Replacements in a minibinder against MazF

The target was the mRNA interferase MazF from Candidatus Hakubella thermalkaliphila.

Target sequence: MREPRRGDVYRINFDPSIGHEQEGLRYGIVIQSNFYSALSTTLVIPTPQGARPVHFHVPVWVKGEKTYALVEQLTTVDKTRRLRPERYISTLSAEDMESVSQAVKQLLGLDPNLL

Starting binder sequence: MATPEEKVEKIWQEFLEKLSKAESKKERRKVAFKAMKSLEKLTKKLKKKKKLDRGVLIKILKKALRVQEIAEEDDDDDDDDDDN

Backbone model:
């Protein structure tokens, strides 16, 4: 019944077929604007499983435990396959989501000015 | 590999062209939605063909995030004359 919304955290089984991004069951943070909720896929940022922090790792709280949004590992997932209601964990605080959003903007600034 | 990157660039250039003709925030969002849909379709197509590596995916995702950011800018004063 719950539709995925920006800021929601799900337990996602990440697909190993796209490079060496984190595979397996990890939390993923939905970052796509709710305006695009009609799309069948959405953008998510995974959290680590023991990985060491590197650039664009933003501390966030999930279920009262501190973890990190690995912004540089953002990916896309199919909503109906990966974000089922029973996989919903929590929703990030507004403060944490703002921190993640700022890191995403920094990632875009490292992209050549959309030339 | 250049072929997937060229497809991303084509979608991006088409977005910019249509965006330059948009006269309201509603039109900008409509153009942005179509660009996002095109990027989604391209991603699915490349994944099915096993041509989606991490570099191409990152290029697509950065474009998608940039499309969303540009569509939400408030620097256009379009008067919004009931263009619902």
């Amino acid at each position: 019944m719950r539709e995925p919304r920006r800021g929601d955290v799900y337990r996602i089984n990440f697909d190993p077929s796209i490079g060496h991004e984190q595979e397996g069951l990890r939390y993923g943070i939905v970052i796509q604007s709710n305006f695009y909720s009609a799309l069948s896929t959405t953008l998510v940022i995974p959290t680590p499983q023991g990985a060491r922090p590197v650039h664009f790792h933003v501390p966030v709280w999930v279920k009262g435990e501190k973890t990190y949004a690995l912004v540089e590992q953002l990916t896309t997932v199919d909503k109906t396959r990966r974000l089922r209601p029973e996989r919903y964990i929590s929703t990030l605080s507004a403060e944490d989501m703002e921190s993640v959003s700022q890191a995403v903007k920094q990632l875009l600034g490292l992209d050549p000015n959309l030339l | 590999m250049a072929t997937p990157e060229e497809k991303v660039e084509k979608i991006w250039q088409e977005f910019l062209e249509k965006l330059s003709k948009a006269e309201s925030k509603k039109e900008r969002r409509k153009v942005a939605f179509k660009a996002m849909k095109s990027l989604e379709k391209l991603t699915k197509k490349l994944k099915k063909k096993k041509k989606l590596d991490r570099g191409v995916l990152i290029k697509i995702l950065k474009k998608a995030l940039r499309v969303q950011e540009i569509a939400e800018e408030d620097d256009d004063d379009d008067d919004d004359d009931d263009d619902n």

All structures and changes in binding described here were computed from modelled interfaces, not measured.

1. T43V+L52F+L57H+Q68Y. Binder Gln68, in helix 3, hydrogen-bonded to the backbone of target Ser33 and lay against target Tyr36. Thr43, Leu52 and Leu57 only grazed the target. The mutant was predicted to be severely damaging, so the starting sequence remained the working design. No reliable complex emerged. Tyrosine may have been too bulky to reproduce the glutamine's bond, although any of the replacements could have contributed.

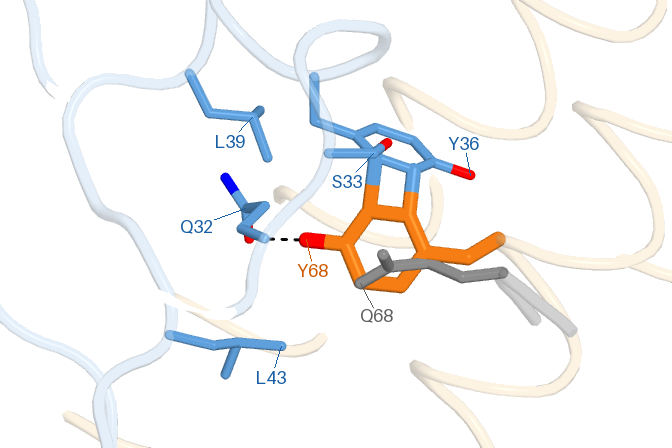
Q68Y near target Ser33 and Tyr36, with the old side chain gray, the new one orange and target residues blue. Dashes in these pictures mark polar contacts in a single prediction; the discussion ignores those that don't recur across predictions.

2. E40D+K47E. In binder helix 2, Glu40 lay against target Leu39 and hydrogen-bonded to the backbone and side chains of target Ser40 and Thr41. Lys47 formed a salt bridge with target Asp15 and touched target Ile18. The pair was predicted to weaken binding greatly and was dropped. Its placement was uncertain, but the shorter aspartate might not have reached the loop, and Glu47 could have repelled target Asp15.

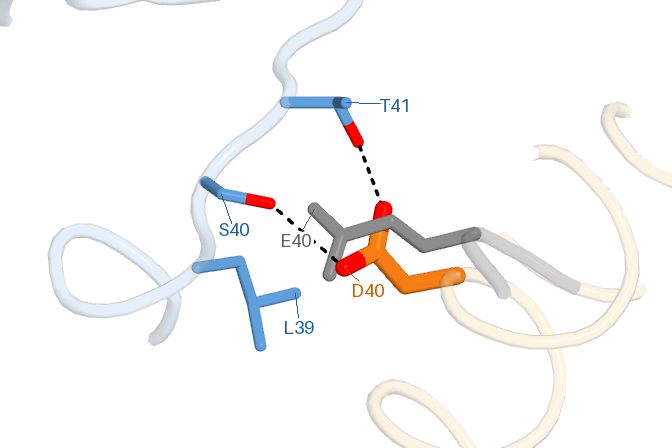
E40D beside target Leu39, Ser40 and Thr41.

3. E40D+K47Q+L65I+R66L. Besides Glu40 and Lys47, this mutant altered binder Leu65, which nestled against target Leu43, Leu74, Val104 and Leu108, and Arg66, which brushed target Leu108 and Leu114. It came out far behind in the prediction, with no dependable binding mode. A neutral residue 47 brought no rescue, consistent with a cost from shortening Glu40 or from losing the salt bridge.

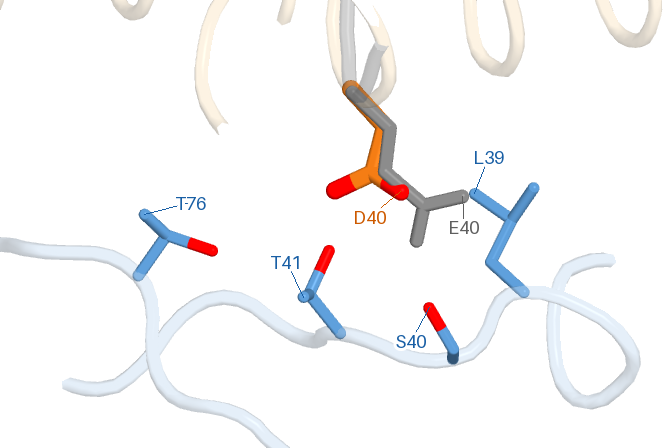
E40D laid onto the earlier design's pose, with target Leu39, Ser40, Thr41 and Thr76.

4. W12F+E40V+R54K+Q68E. Binder Arg54 hydrogen-bonded to the backbone of target Glu72 and Leu74, Glu40 and Gln68 held the loop spanning target Ser33 to Thr41, and Trp12 had no lasting contact. The combination was predicted to be highly damaging and could not be positioned reliably. Valine lacks side-chain hydrogen bonds, and glutamate cannot donate one as glutamine does, so both holds on the loop may have suffered.

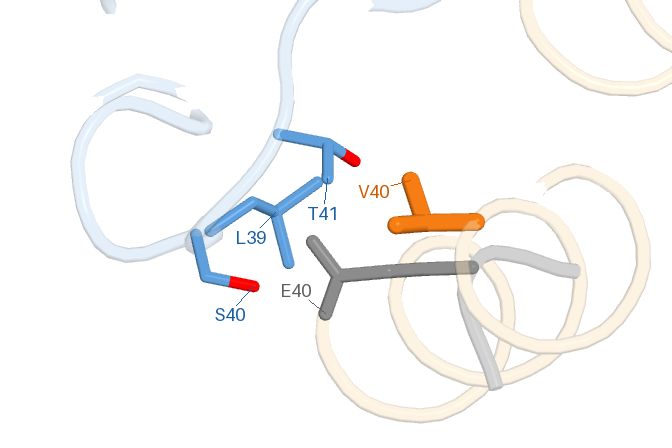
E40V with target Leu39, Ser40 and Thr41.

5. L57I+R66N. Both residues lay in binder helix 3, Leu57 skimming target Thr75 and Thr76, and Arg66 skimming target Leu108 and Leu114. The mutant came out behind in the prediction and was set aside. Its pose was unresolved, and such marginal contacts did not explain the loss. Both new residues generally suit a helix less well than the originals.

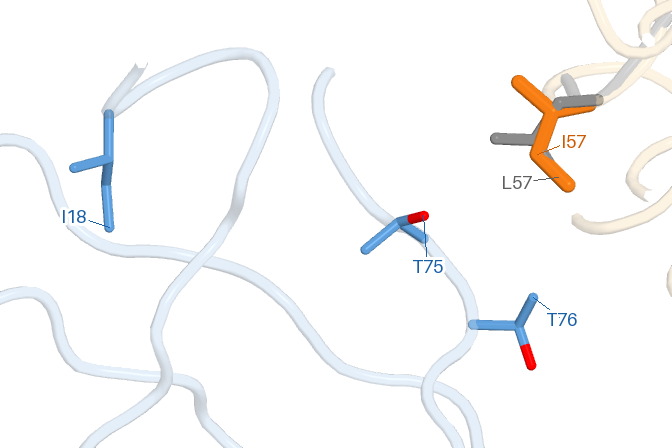
L57I near target Ile18, Thr75 and Thr76.

6. F33Y+I58Y+A71W. Binder Phe33, in helix 2, rested on target Phe35, Tyr36, Ala38 and Leu39. Ile58 and Ala71 were in slight contact with target Leu74 and Tyr36, respectively. These replacements were predicted to weaken binding and were not kept. Tyr58 reached target Leu107 and the Glu72 backbone, and Trp71 met target Phe35. However, Tyr33 lost both aromatic partners and Lys47 left target Ile18, which may have outweighed the gains.

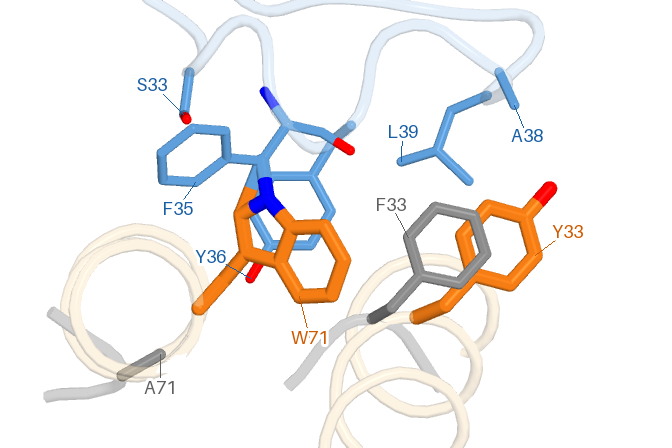
F33Y and A71W around target Phe35, Tyr36, Ala38 and Leu39.

7. E40V+K62T. Binder Glu40 bonded to target Ser40 and Thr41, while Lys62, in helix 3, leaned on target Leu108. The prediction put this mutant far behind the working design, without a credible complex. Short, branched side chains could plausibly supply neither the carboxylate's bonds nor the lysine's long nonpolar stem.

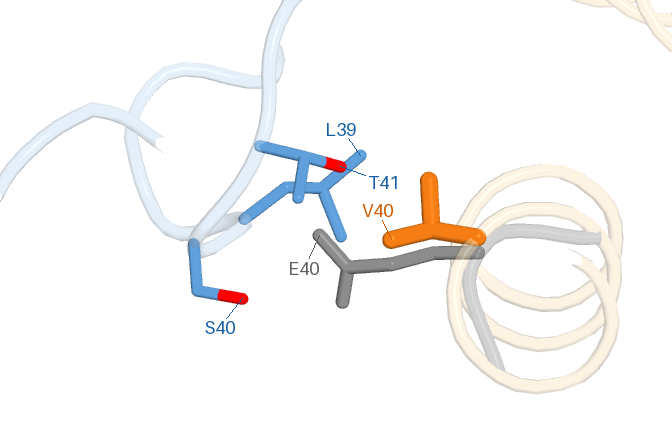
E40V laid onto the earlier design's pose, beside target Leu39, Ser40 and Thr41.

8. E40V+R66M. The same replacement of Glu40 was paired with one at binder Arg66, on the fringe of target Leu108 and Leu114. Binding was predicted to weaken sharply, and no trustworthy arrangement was found. Since Arg66 contributed little contact and methionine suits helices, the missing carboxylate was the likelier cause.

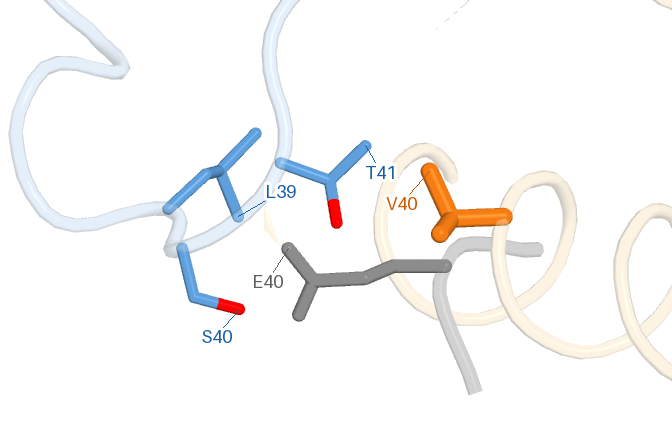
E40V facing target Leu39, Ser40 and Thr41.

9. Q13R+M36A+Q68M. Binder Met36, in helix 2, covered target Tyr36 and Leu39, Gln68 bonded to the target Ser33 backbone, and Gln13 made no persistent contact. The mutant was predicted to be very damaging, and its docking was uncertain. Alanine would have removed hydrophobic bulk and methionine the amide's bond, both around target Tyr36.

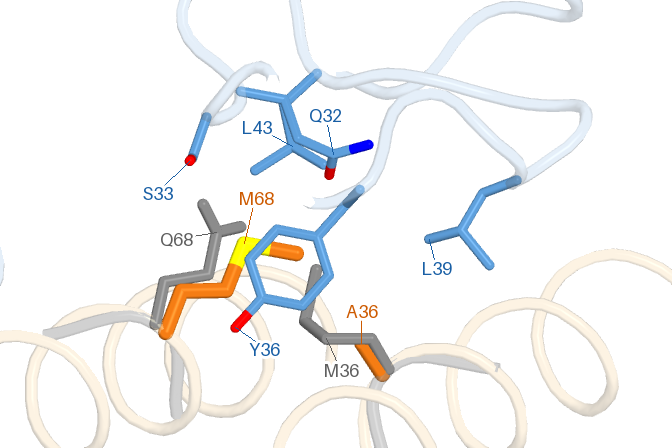
Q68M and M36A laid onto the earlier design's pose, near target Ser33, Tyr36 and Leu39.

10. R29N+K47L+L61F+Q68H. Binder Leu61, in helix 3, fitted against target Leu43, Leu74 and Thr75. Arg29 lay on target Phe35, Lys47 paired with target Asp15, and Gln68 bonded to target Ser33. This set fell far behind in the prediction and yielded no convincing pose. Crowding by phenylalanine and loss of polar contacts were possible causes that could not be separated.

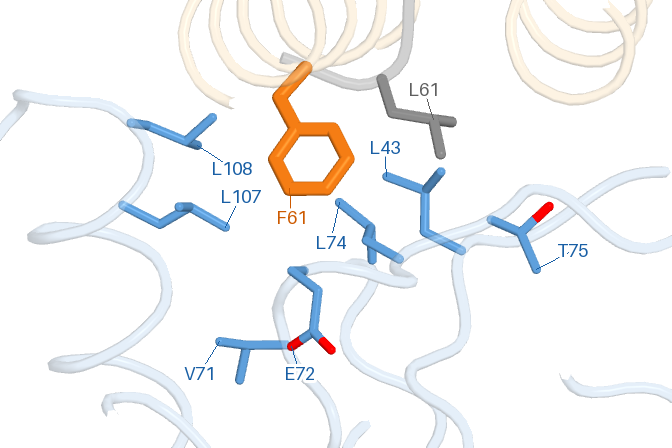
L61F among target Leu43, Leu74, Thr75 and Leu108.

11. E40I+K62T. The replacements fell on binder Glu40, the partner of target Ser40 and Thr41, and Lys62, which touched target Leu108. They were predicted to weaken binding greatly, leaving the starting sequence in place. The complex was again poorly defined. Isoleucine, like valine, offered nothing to the loop's polar groups, suggesting that extra hydrophobic bulk was no substitute.

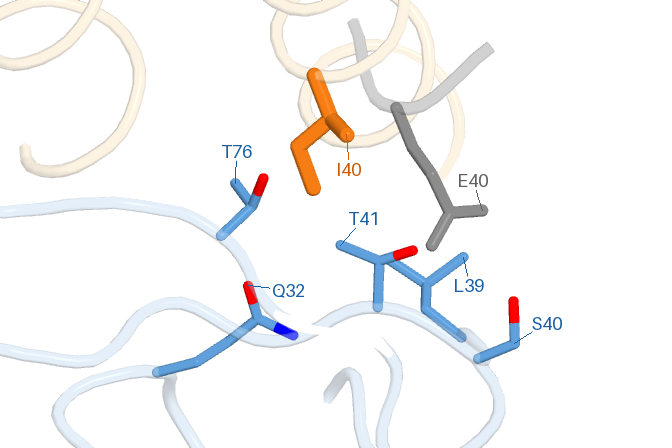
E40I near target Leu39, Ser40 and Thr41.

12. K37E+A71H. Binder Lys37, in helix 2, lay against target Leu39, and Ala71, in helix 3, just reached target Tyr36. The pair was predicted to be advantageous and became the working design. Glu37 kept the contact despite its reversed charge. His71 met target Phe35 and hydrogen-bonded to target Tyr36, although Lys47 slipped off target Ile18. A small polar ring probably suited this aromatic edge, but its effect was not isolated.

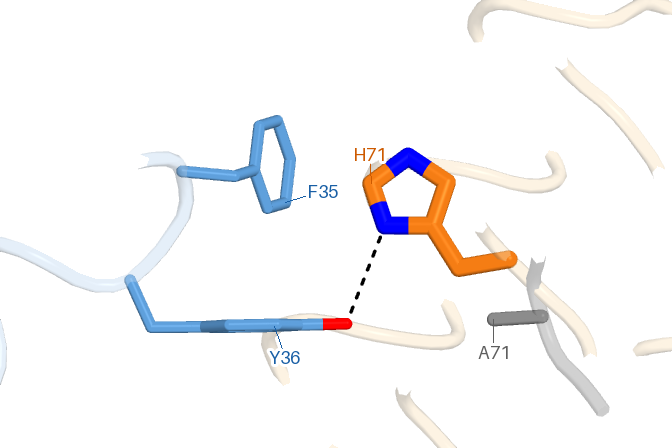
A71H beside target Phe35 and Tyr36.

13. E9D+E40V+R54K. In the new working design, binder Arg54 bonded to the backbone of target Glu72 and Leu74 and touched target Gln73. Glu40 held target Ser40 and Thr41, and Glu9 had no stable contact. The mutant was predicted to be severely damaging and was discarded. No pose could be trusted, and loss of the Glu40 bonds was again a plausible reason.

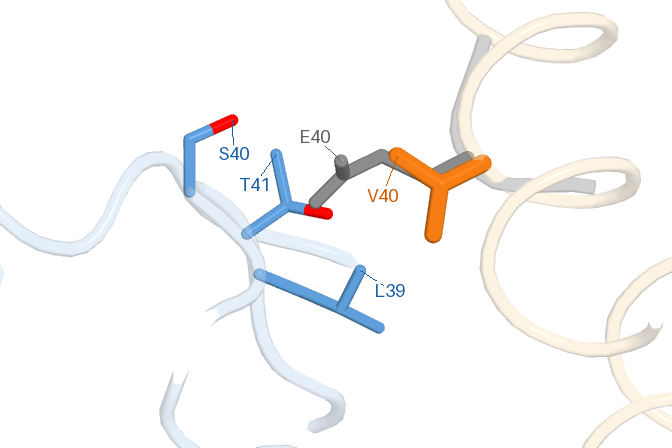
E40V alongside target Leu39, Ser40 and Thr41.

14. R29N+D53S+R54K+D80A. Binder Arg29 rested on target Phe35, Arg54 bound the backbone of target Glu72 and Leu74, and neither aspartate engaged the target consistently. This mutant came out ahead in the prediction and was carried forward. Asn29 stayed on target Phe35, Lys54 lost steady contact, and Gln68 gained a bond to the target Ile31 backbone. These changes did not clearly explain the improvement. The Arg54 bonds appeared dispensable, however, which further implicated E40V in the previous mutant.

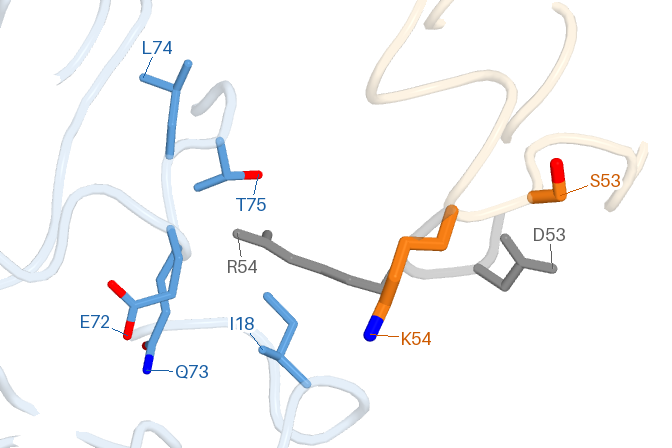
R54K and D53S near target Glu72, Gln73 and Leu74.

15. F33W+H71T. Binder Phe33 spanned target Phe35, Tyr36, Ala38 and Leu39, while His71 now touched only target Phe35. The replacements were predicted to weaken binding and were not retained. Thr71 contacted target Phe35 and hydrogen-bonded to target Tyr36, but Trp33 lost target Ala38 and Gln68 no longer lay against target Tyr36. As with tyrosine, a larger side chain at position 33 may have fitted less well.

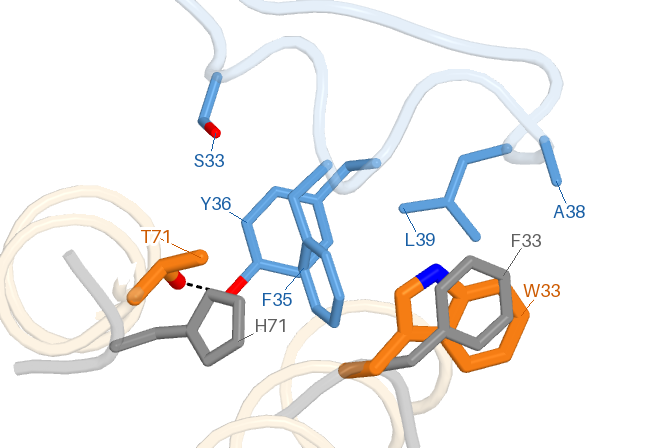
F33W and H71T around target Phe35, Tyr36, Ala38 and Leu39.

16. L57Y+A64M+L65V. Along binder helix 3, Leu57 grazed target Thr75, Ala64 grazed target Leu43, and Leu65 contacted target Leu43, Val104, Leu108 and Leu110. The mutant was predicted to strengthen binding and became the working design. Tyr57 lay on target Ile18 and hydrogen-bonded to target Thr75 and Thr76, including the latter's backbone. Met64 reached target Leu43 and Thr76, while Val65 kept target Val104 and Leu108. Together, the larger residues probably filled unused space, with methionine covering target Leu43 as valine withdrew.

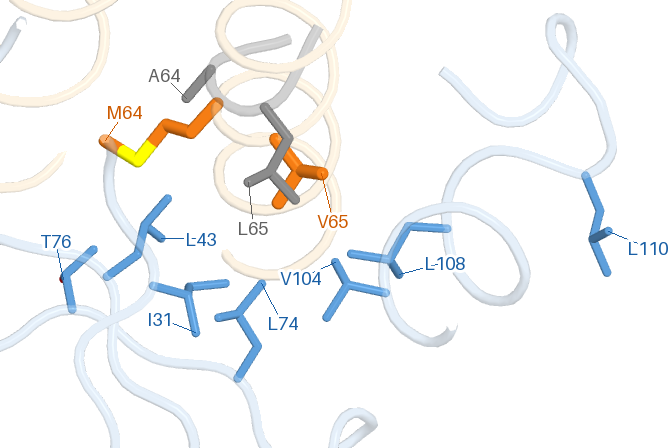
L65V and A64M among target Leu43, Thr76, Val104 and Leu108.

The best design combined mutants 12, 14 and 16. It had a confidently modelled interface and came out far ahead of the start in the prediction.

Final binder sequence: MATPEEKVEKIWQEFLEKLSKAESKKERNKVAFKAMESLEKLTKKLKKKKKLSKGVYIKILKKMVRVQEIHEEDDDDDDADDDN

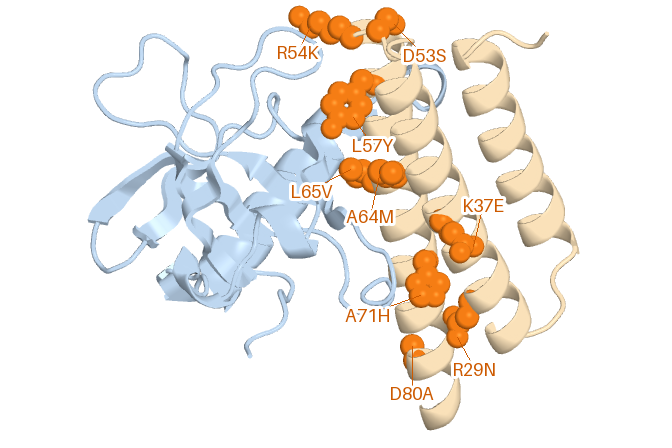
The final complex, with the target pale blue, the binder pale orange and side chains differing from the start as orange spheres.

Overall, the predictions favored a binder that gripped the target's Ser33 to Thr41 loop with both polar and nonpolar side chains. Binder Glu40 supplied a long carboxylate for target Ser40 and Thr41, and Gln68 an amide for the backbone of target Ile31 and Ser33. Every mutant that replaced either fell far behind, although each carried other changes. Binder Phe33 and Met36 covered target Tyr36 and Leu39, with Phe33 and His71 also meeting target Phe35.

Along helix 3, the predictions favored aliphatic residues at binder positions 61, 64 and 65, against target Leu74, Leu43, Val104 and Leu108. Tyrosine at 57 offered a ring for target Ile18 and a hydroxyl for target Thr75 and Thr76. The Arg54 bonds and the Lys47 salt bridge were absent from the final interface. On these predictions, the changes to avoid were shorter or nonpolar residues at 40, loss of the amide at 68 and, less certainly, larger aromatics at 33.